Editing an antibody against a DUF2171 domain-containing protein

The target, a DUF2171 domain-containing protein from Gemmatimonadota (residues unprefixed): MSHVFHPGHHALHGITVVLETHGAETFVGRFDSEDTEGVHMLDVGVHDGGAAVSKEEYIRRSAKFGIRADRKHLVVPKDAVARITPLGELGG

The starting antibody Fv (heavy chain H:, light chain L:, each numbered sequentially): VH: QVQLVESGGGLIQPGGSLRLSCAASGFNFSDSRLSWVRQAPGKGLEWVSVIYADGNTYYADSVKGRFTISRDNSKNTLYLQMNSLRAEDTAVYYCARLLLFLVEDPYWGQGTLVTVSS VL: QSALTQPPSASGSPGQSVTISCTGTSSDVRYMFGVSWYQQHPGKAPKLMIYEVSKRASGVPDRFSGSKSGNTASLTVSGLQAEDEADYYCSSYDLLNSQFVFGGGTKLTVL

Backbone model:
Amino acid sequence: MSHVFHPGHHALHGITVVLETHGAETFVGRFDSEDTEGVHMLDVGVHDGGAAVSKEEYIRRSAKFGIRADRKHLVVPKDAVARITPLGELGG
Amino acid sequence: QVQLVESGGGLIQPGGSLRLSCAASGFNFSDSRLSWVRQAPGKGLEWVSVIYADGNTYYADSVKGRFTISRDNSKNTLYLQMNSLRAEDTAVYYCARLLLFLVEDPYWGQGTLVTVSS
Amino acid sequence: QSALTQPPSASGSPGQSVTISCTGTSSDVRYMFGVSWYQQHPGKAPKLMIYEVSKRASGVPDRFSGSKSGNTASLTVSGLQAEDEADYYCSSYDLLNSQFVFGGGTKLTVL
């Protein structure tokens, strides 16, 4: 079962998560923290509509083979976050 | 090398229609997010529309309902169908590959001029 | 009105430094995500100078630098040269609407 987003929730610290936005982007990386600037993620890979594979396939490959990080650090504004789910819950 | 070449601009009367084309080469067109950006004479850049590889499209409010972005992956060509043209649509129209995270350089075409005038 | 506010003009003498600001002032662009800077000479297409706030595009000299503090990004051009006279645009990405947003532009004059 995927987790519903909970602002200020620290249980995810150090956990690799799938962050789905309200827009086209999905970020997969390590949850670091949440503050007034947003959700801080580390070692982040990105999926969007420019990718050849579906979102679901991208997530499955990330769970199986690891993340090819496109960014070391990323801050996602809170109002852009639709859902945050631990990667292990999605890839088995 | 990456190339984006716009065509189809010209002089048209208000209420008319034009179709712009952008011929692309040197990158994986079918996987790319592609945009139209315009610049009215003496003015700044204004984003117009984007089409994603999965076919989803988004438009600026100023053109919604009048302009349609599309792509033909077999021809590596991006299109902008412009209907119900108005004087304020007068601009140089650029085709652009804009990337959120630069794993490759972004590219802009040279632009094509659309003039909407009586 | 642009969601990204830039001063309409800036100026400096050869050899000096000039800083151009870009401020996100609406809820749609509040956090200045993915800031880029473009240079545009008259009659030319925009050229990418800076991406991801502070990274220089290929072939851009190190006298161009970018930074961000809060909702304001800055482009600094040091060692100003005549060819730097151009229009400069910031852009940011609106994650909510999945689109790039441009600032209104700054005309840089080299005195």
């Amino acid at each position: 079962m995927s987790h519903v987003f909970h602002p200020g929730h620290h249980a995810l610290h150090g956990i690799t998560v799938v962050l789905e936005t309200h827009g086209a982007e999905t970020f997969v990386g390590r949850f670091d923290s949440e503050d007034t600037e947003g959700v801080h993620m580390l070692d982040v890979g990105v999926h969007d509509g420019g990718a050849a594979v579906s979102k679901e396939e991208y997530i499955r490959r990330s769970a199986k083979f690891g993340i090819r990080a496109d960014r070391k650090h990323l801050v996602v504004p809170k109002d852009a976050v639709a859902r945050i789910t631990p990667l292990g819950e999605l890839g088995g | 090398q990456v190339q984006l070449v716009e065509s189809g601009g010209g002089l048209i009367q208000p209420g008319g229609s034009l179709r712009l084309s952008c011929a692309a080469s040197g990158f994986n067109f079918s996987d790319s997010r592609l945009s139209w950006v315009r610049q009215a004479p003496g003015k700044g850049l204004e984003w117009v529309s984007v089409i994603y590889a999965d076919g989803n499209t988004y438009y600026a409010d100023s053109v919604k309902g009048r302009f349609t972005i599309s792509r033909d992956n077999s021809k590596n060509t991006l299109y902008l169908q412009m209907n119900s043209l108005r004087a304020e649509d007068t601009a140089v129209y650029y085709c652009a590959r804009l990337l959120l995270f630069l794993v490759e350089d972004p590219y802009w075409g040279q632009g094509t001029l659309v003039t909407v005038s009586s | 009105q642009s969601a990204l506010t830039q001063p309409p003009s800036a100026s400096g003498s050869p050899g000096q430094s000039v800083t151009i600001s870009c401020t996100g002032t609406s809820s749609d662009v509040r956090y200045m995500f993915g800031v880029s800077w473009y240079q545009q000479h008259p009659g030319k297409a925009p050229k990418l100078m800076i991406y991801e706030v502070s990274k220089r595009a290929s072939g851009v000299p190190d006298r161009f630098s970018g930074s961000k503090s809060g909702n304001t990004a800055s482009l600094t051009v040091s060692g100003l040269q005549a060819e730097d006279e151009a229009d400069y645009y910031c852009s940011s990405y609106d994650l909510l609407n999945s689109q790039f947003v441009f600032g209104g532009g700054t005309k840089l004059t080299v005195l």

Every structure and binding outcome here is a computational prediction, and none comes from an assay.

Problem: What happens when H:F101Y in CDR-H3 is paired with L:Y93K in CDR-L3?

Solution: Predicted affinity is about the same, so neither edit is kept. H:F101 lies against F27, V46, R71 and L74; of these, tyrosine retains only V46, and it adds a hydrogen bond to D48. L:K93 turns a hydrogen bond with E25 into a salt bridge. Gains and losses may cancel, but the two edits cannot be judged separately.

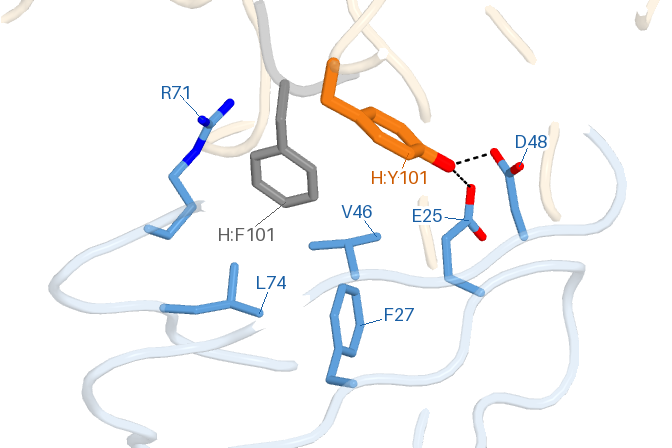
H:F101Y with target E25, F27, V46, D48, R71 and L74, showing the old side chain in gray, the new in orange and target residues in blue. Here and below, any dashes link polar atoms that lie close in one sampled model; only those that persist from model to model count as bonds in the text.

Problem: How does L:E52Y, in CDR-L2, affect the starting design?

Solution: It is predicted to weaken binding greatly and is dropped. L:E52 rests against R71 and forms a salt bridge with it, whereas the variant cannot be placed reliably on the target. Replacing that charge with a bulky neutral ring probably removes an anchor.

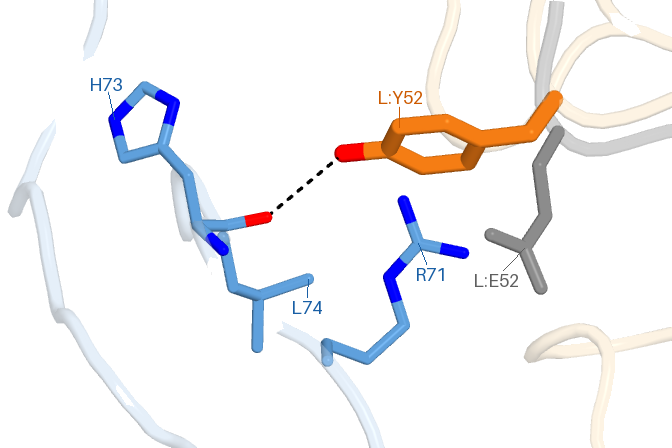
L:E52Y with target R71, H73 and L74.

Problem: What does H:F101G do?

Solution: The variant ranks lower and is discarded. Glycine has no side chain to cover the largely hydrophobic patch of F27, V46 and L74, and no dependable binding pose emerges. Lost packing is a likely cause, perhaps along with a looser loop.

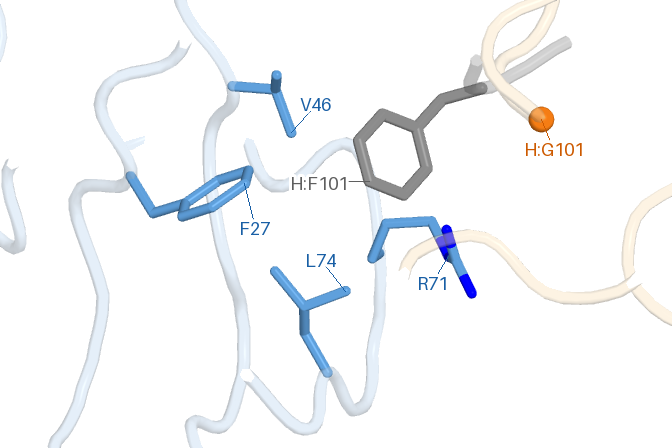
H:F101G with target F27, V46, R71 and L74.

Problem: How does the design respond to L:S27G in CDR-L1?

Solution: It becomes a poorer predicted binder, and serine stays. L:S27 has no consistent contact with the target, yet the variant's placement becomes uncertain. The contacts do not explain this.

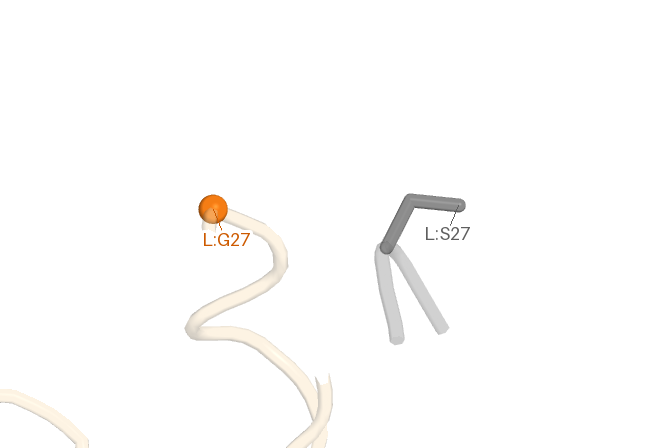
L:S27G, with the variant laid onto the earlier design's pose and no target residue near enough to draw.

Problem: What follows from L:Y31K, in the same loop?

Solution: The modelled interaction is essentially unchanged, and the edit is left out. Tyrosine only grazes E37, and lysine forms no lasting contact despite its complementary charge.

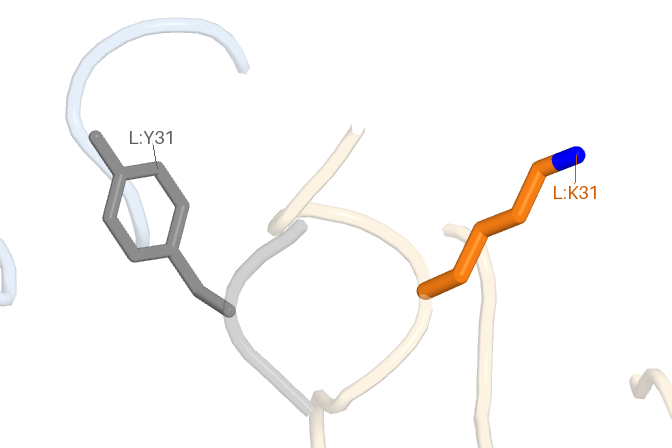
L:Y31K, with the old binder laid onto the new pose and no target residue near enough to draw.

Problem: What is the effect of H:D54N in CDR-H2?

Solution: It is predicted to strengthen binding, giving a new best design so far. Aspartate only brushes G49, while asparagine settles against G50 with a hydrogen bond between their backbones. H:A53 also bonds to the G50 backbone and touches A51, and H:Y52 shifts from A24 and G49 to D48. Removing a negative charge near D48 plausibly lets the two loops approach.

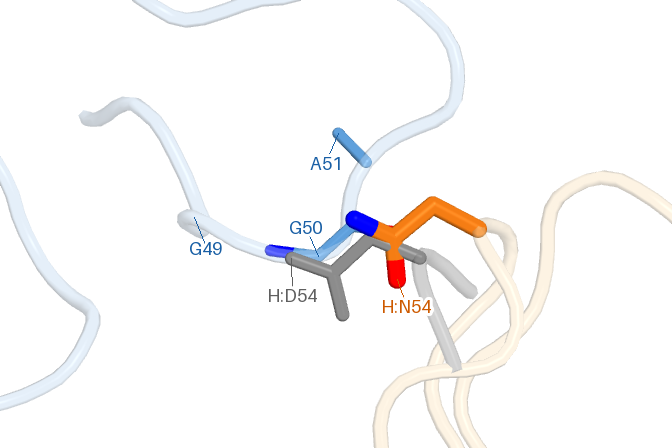
H:D54N with target G49, G50 and A51.

Problem: With H:N54 in place, how do H:R33H in CDR-H1 and L:E52N fare together?

Solution: Predicted affinity is lower, and both are set aside. Two salt bridges become hydrogen bonds, one from H:33 to D48 and the other from L:52 to R71. H:A53 also loses its bond to G50, and a new salt bridge between L:K68 and E37 does not make up the difference. The result fits a need for charge at L:52, though either edit could be responsible.

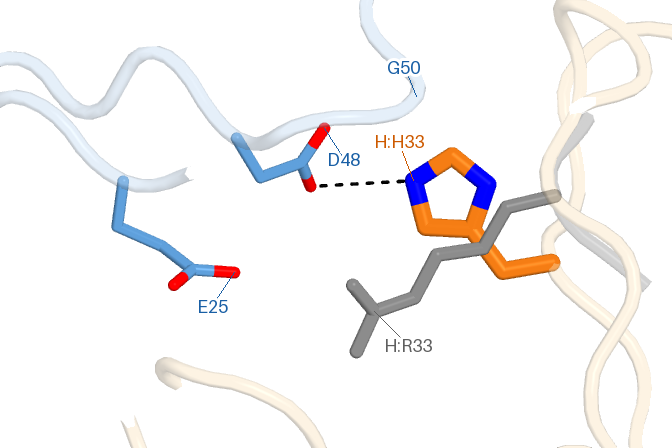
H:R33H with target E25, D48 and G50.

Problem: What does L:Y93R do to the best design so far?

Solution: The modelled interaction gets weaker, so tyrosine remains. Its ring leans on E25 while its hydroxyl donates a hydrogen bond. Arginine makes a salt bridge instead, but that packing disappears, as does a hydrogen bond from L:S98 to E25. Lysine preserved the packing in the first step, so fit may matter more here than charge.

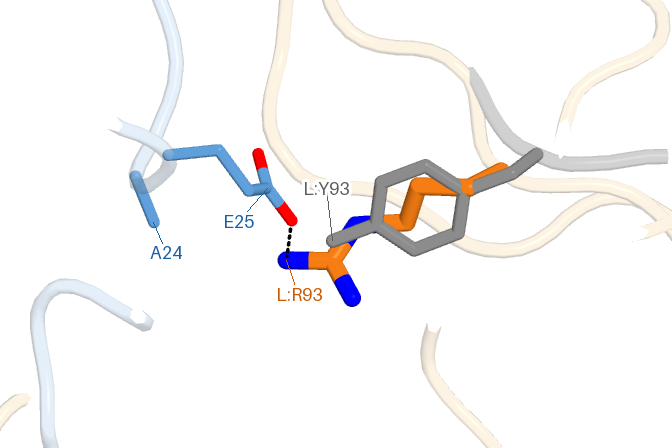
L:Y93R with target A24 and E25.

Problem: What comes of L:L96A, further along CDR-L3?

Solution: This is a better predicted binder, and the edit is carried forward. Leucine sits against H22, whereas alanine touches A80 and makes a backbone-to-backbone hydrogen bond with G23. H:Y52 regains A24, although L:S98 loses its bond to E25. The smaller side chain seems to let the main chain come closer.

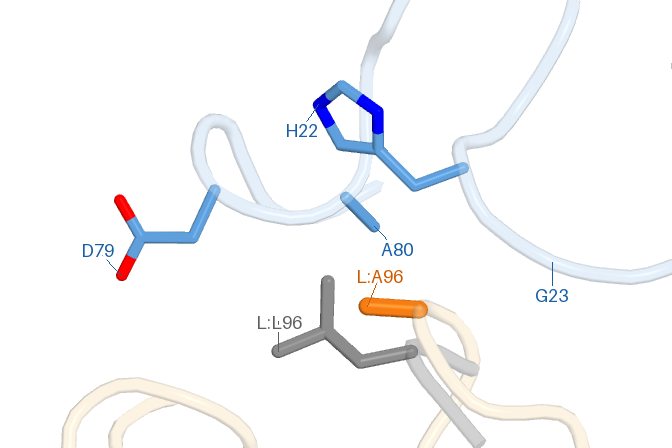
L:L96A with target H22, G23, D79 and A80.

Problem: Does H:L102Y in CDR-H3 change the ranking?

Solution: The variant ranks about level and is not adopted. Neither leucine nor tyrosine engages the target consistently here, so the ring and hydroxyl appear to have little to act on.

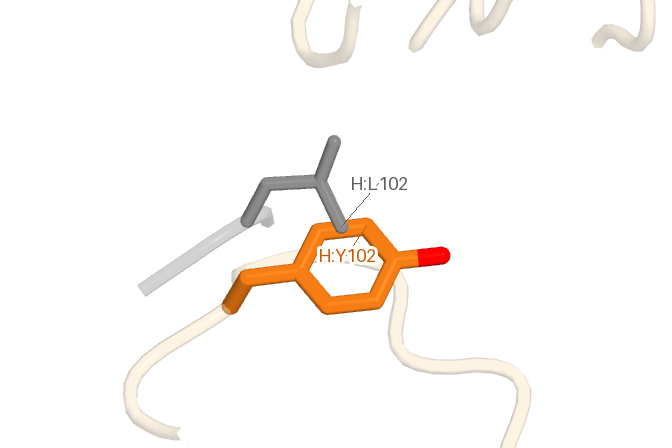
H:L102Y, with no target residue near enough to draw.

Problem: How does H:L99P, in the same loop, compare?

Solution: Predicted affinity is higher, and proline joins the best design so far. Neither residue holds a contact with the target, so the effect is probably indirect, perhaps through proline restricting the shape of CDR-H3. H:Y52 gains a hydrogen bond to E25 and moves from G50 to G49, and H:N54 bonds to the G49 backbone. H:R33 loses its salt bridges to E25 and D48, which suggests they are dispensable in this arrangement.

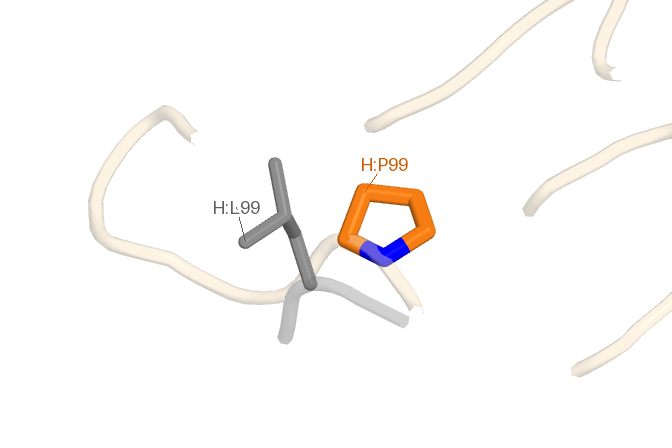
H:L99P, with no target residue near enough to draw.

Problem: What happens with L:S27D?

Solution: Predicted binding holds about steady, and the edit is passed over. Serine now skims D79, and aspartate has no persistent partner. That marginal contact seems to count for little.

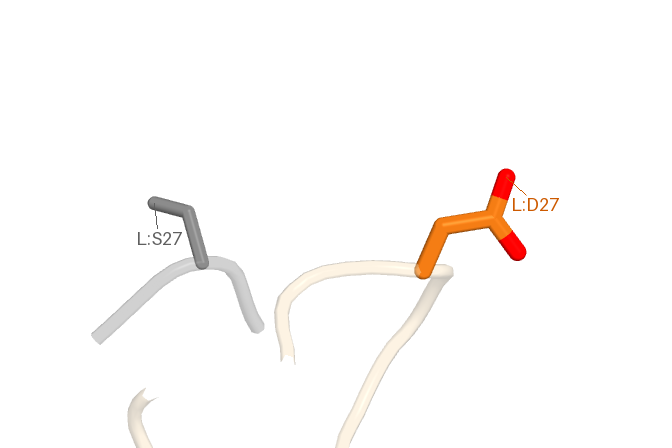
L:S27D, with the old binder laid onto the new pose and no target residue near enough to draw.

Problem: What does H:A53L do in CDR-H2?

Solution: It ranks lower, so alanine is retained. Alanine lightly meets G49 and G50, while leucine presses against G50, and the salt bridge from H:R33 to D48 returns. These added contacts do not account for the decline, though extra bulk may hinder a close approach to the glycine-rich loop.

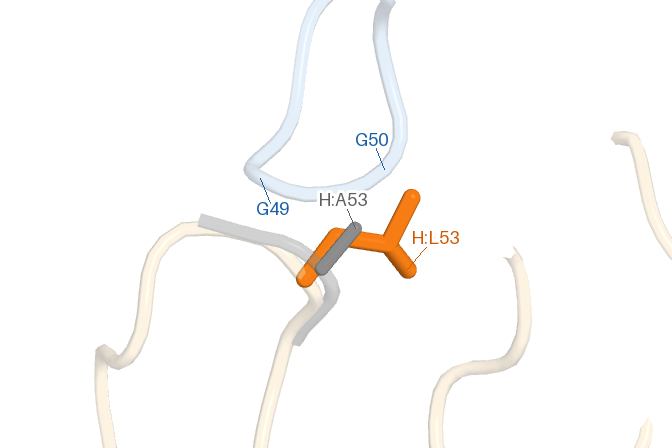
H:A53L with target G49 and G50.

Problem: How does L:F33I in CDR-L1 fare?

Solution: Predicted affinity hardly moves, and phenylalanine stays. The ring contacts L74, whereas isoleucine contacts P77, and H:Y52 loses its hydrogen bond to E25. One hydrophobic contact apparently stands in for another.

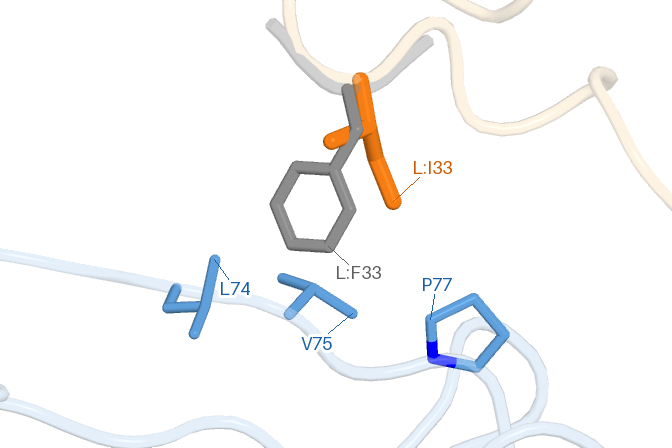
L:F33I with target L74, V75 and P77.

Problem: What results from combining H:F101L with L:S27G?

Solution: The modelled interaction gets stronger, and both edits are kept. Phenylalanine at this point touches E25, F27, V46 and R71. Leucine holds on to F27 and V46 and adds a backbone hydrogen bond with R71, while H:L102 now reaches V46. L:G27 gives up serine's faint contact with D79, and L:K55 ends up near the like-charged R71. A compact hydrophobe may seat CDR-H3 better, but neither edit was tested alone on this design, and L:S27G by itself ranked lower on the starting one.

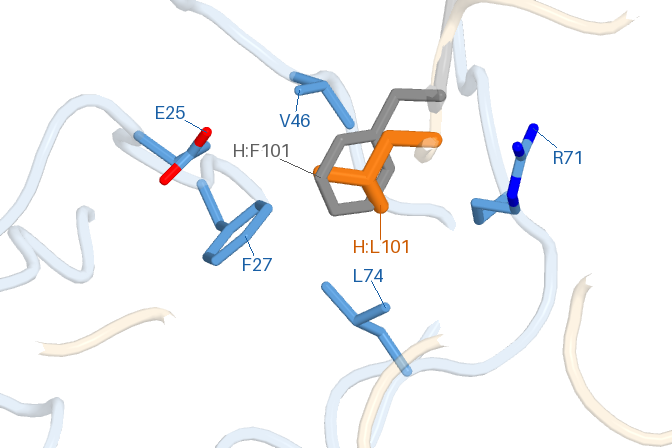
H:F101L with target E25, F27, V46, R71 and L74.

The best design overall carries H:D54N, H:L99P, H:F101L, L:S27G and L:L96A. It ranks far higher than the start, and its interface is modelled with confidence.

Its sequence is: VH: QVQLVESGGGLIQPGGSLRLSCAASGFNFSDSRLSWVRQAPGKGLEWVSVIYANGNTYYADSVKGRFTISRDNSKNTLYLQMNSLRAEDTAVYYCARLPLLLVEDPYWGQGTLVTVSS VL: QSALTQPPSASGSPGQSVTISCTGTSGDVRYMFGVSWYQQHPGKAPKLMIYEVSKRASGVPDRFSGSKSGNTASLTVSGLQAEDEADYYCSSYDLANSQFVFGGGTKLTVL

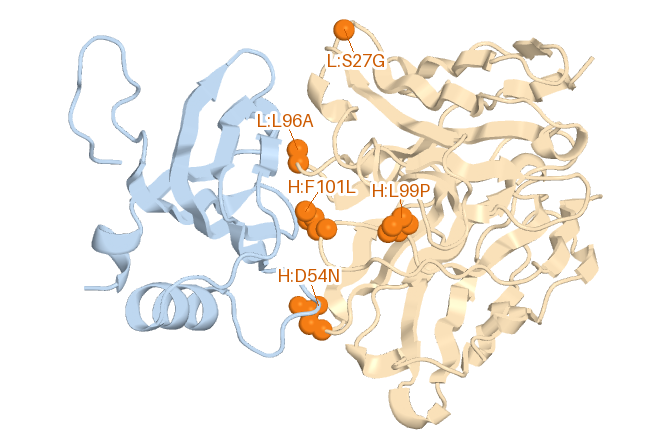
The final complex, with the target in pale blue, the binder in pale orange and side chains that differ from the start as orange spheres.

Against this target, the predictions favor a hydrophobic side chain at H:101 to cover F27 and V46, with leucine in the best design, and glutamate at L:52 to pair with R71. Around E25 they favor tyrosine at L:93, which both packs and hydrogen bonds. H:Y52 does likewise in the final model, and L:L95 lies across E25 and F27, though neither was varied. Near L74 and P77, either phenylalanine or isoleucine serves at L:33.

Beside the target's loops, the predictions favor residues that allow backbone contact: neutral asparagine at H:54 next to G49 and G50, and small alanine at H:53 and at L:96, the latter near G23. They also favor proline at H:99, probably for loop shape. The choices to avoid are glycine at H:101, loss of the acid at L:52, arginine at L:93, aspartate at H:54 and leucine at H:53 or L:96. An added salt bridge does not by itself promise higher predicted affinity.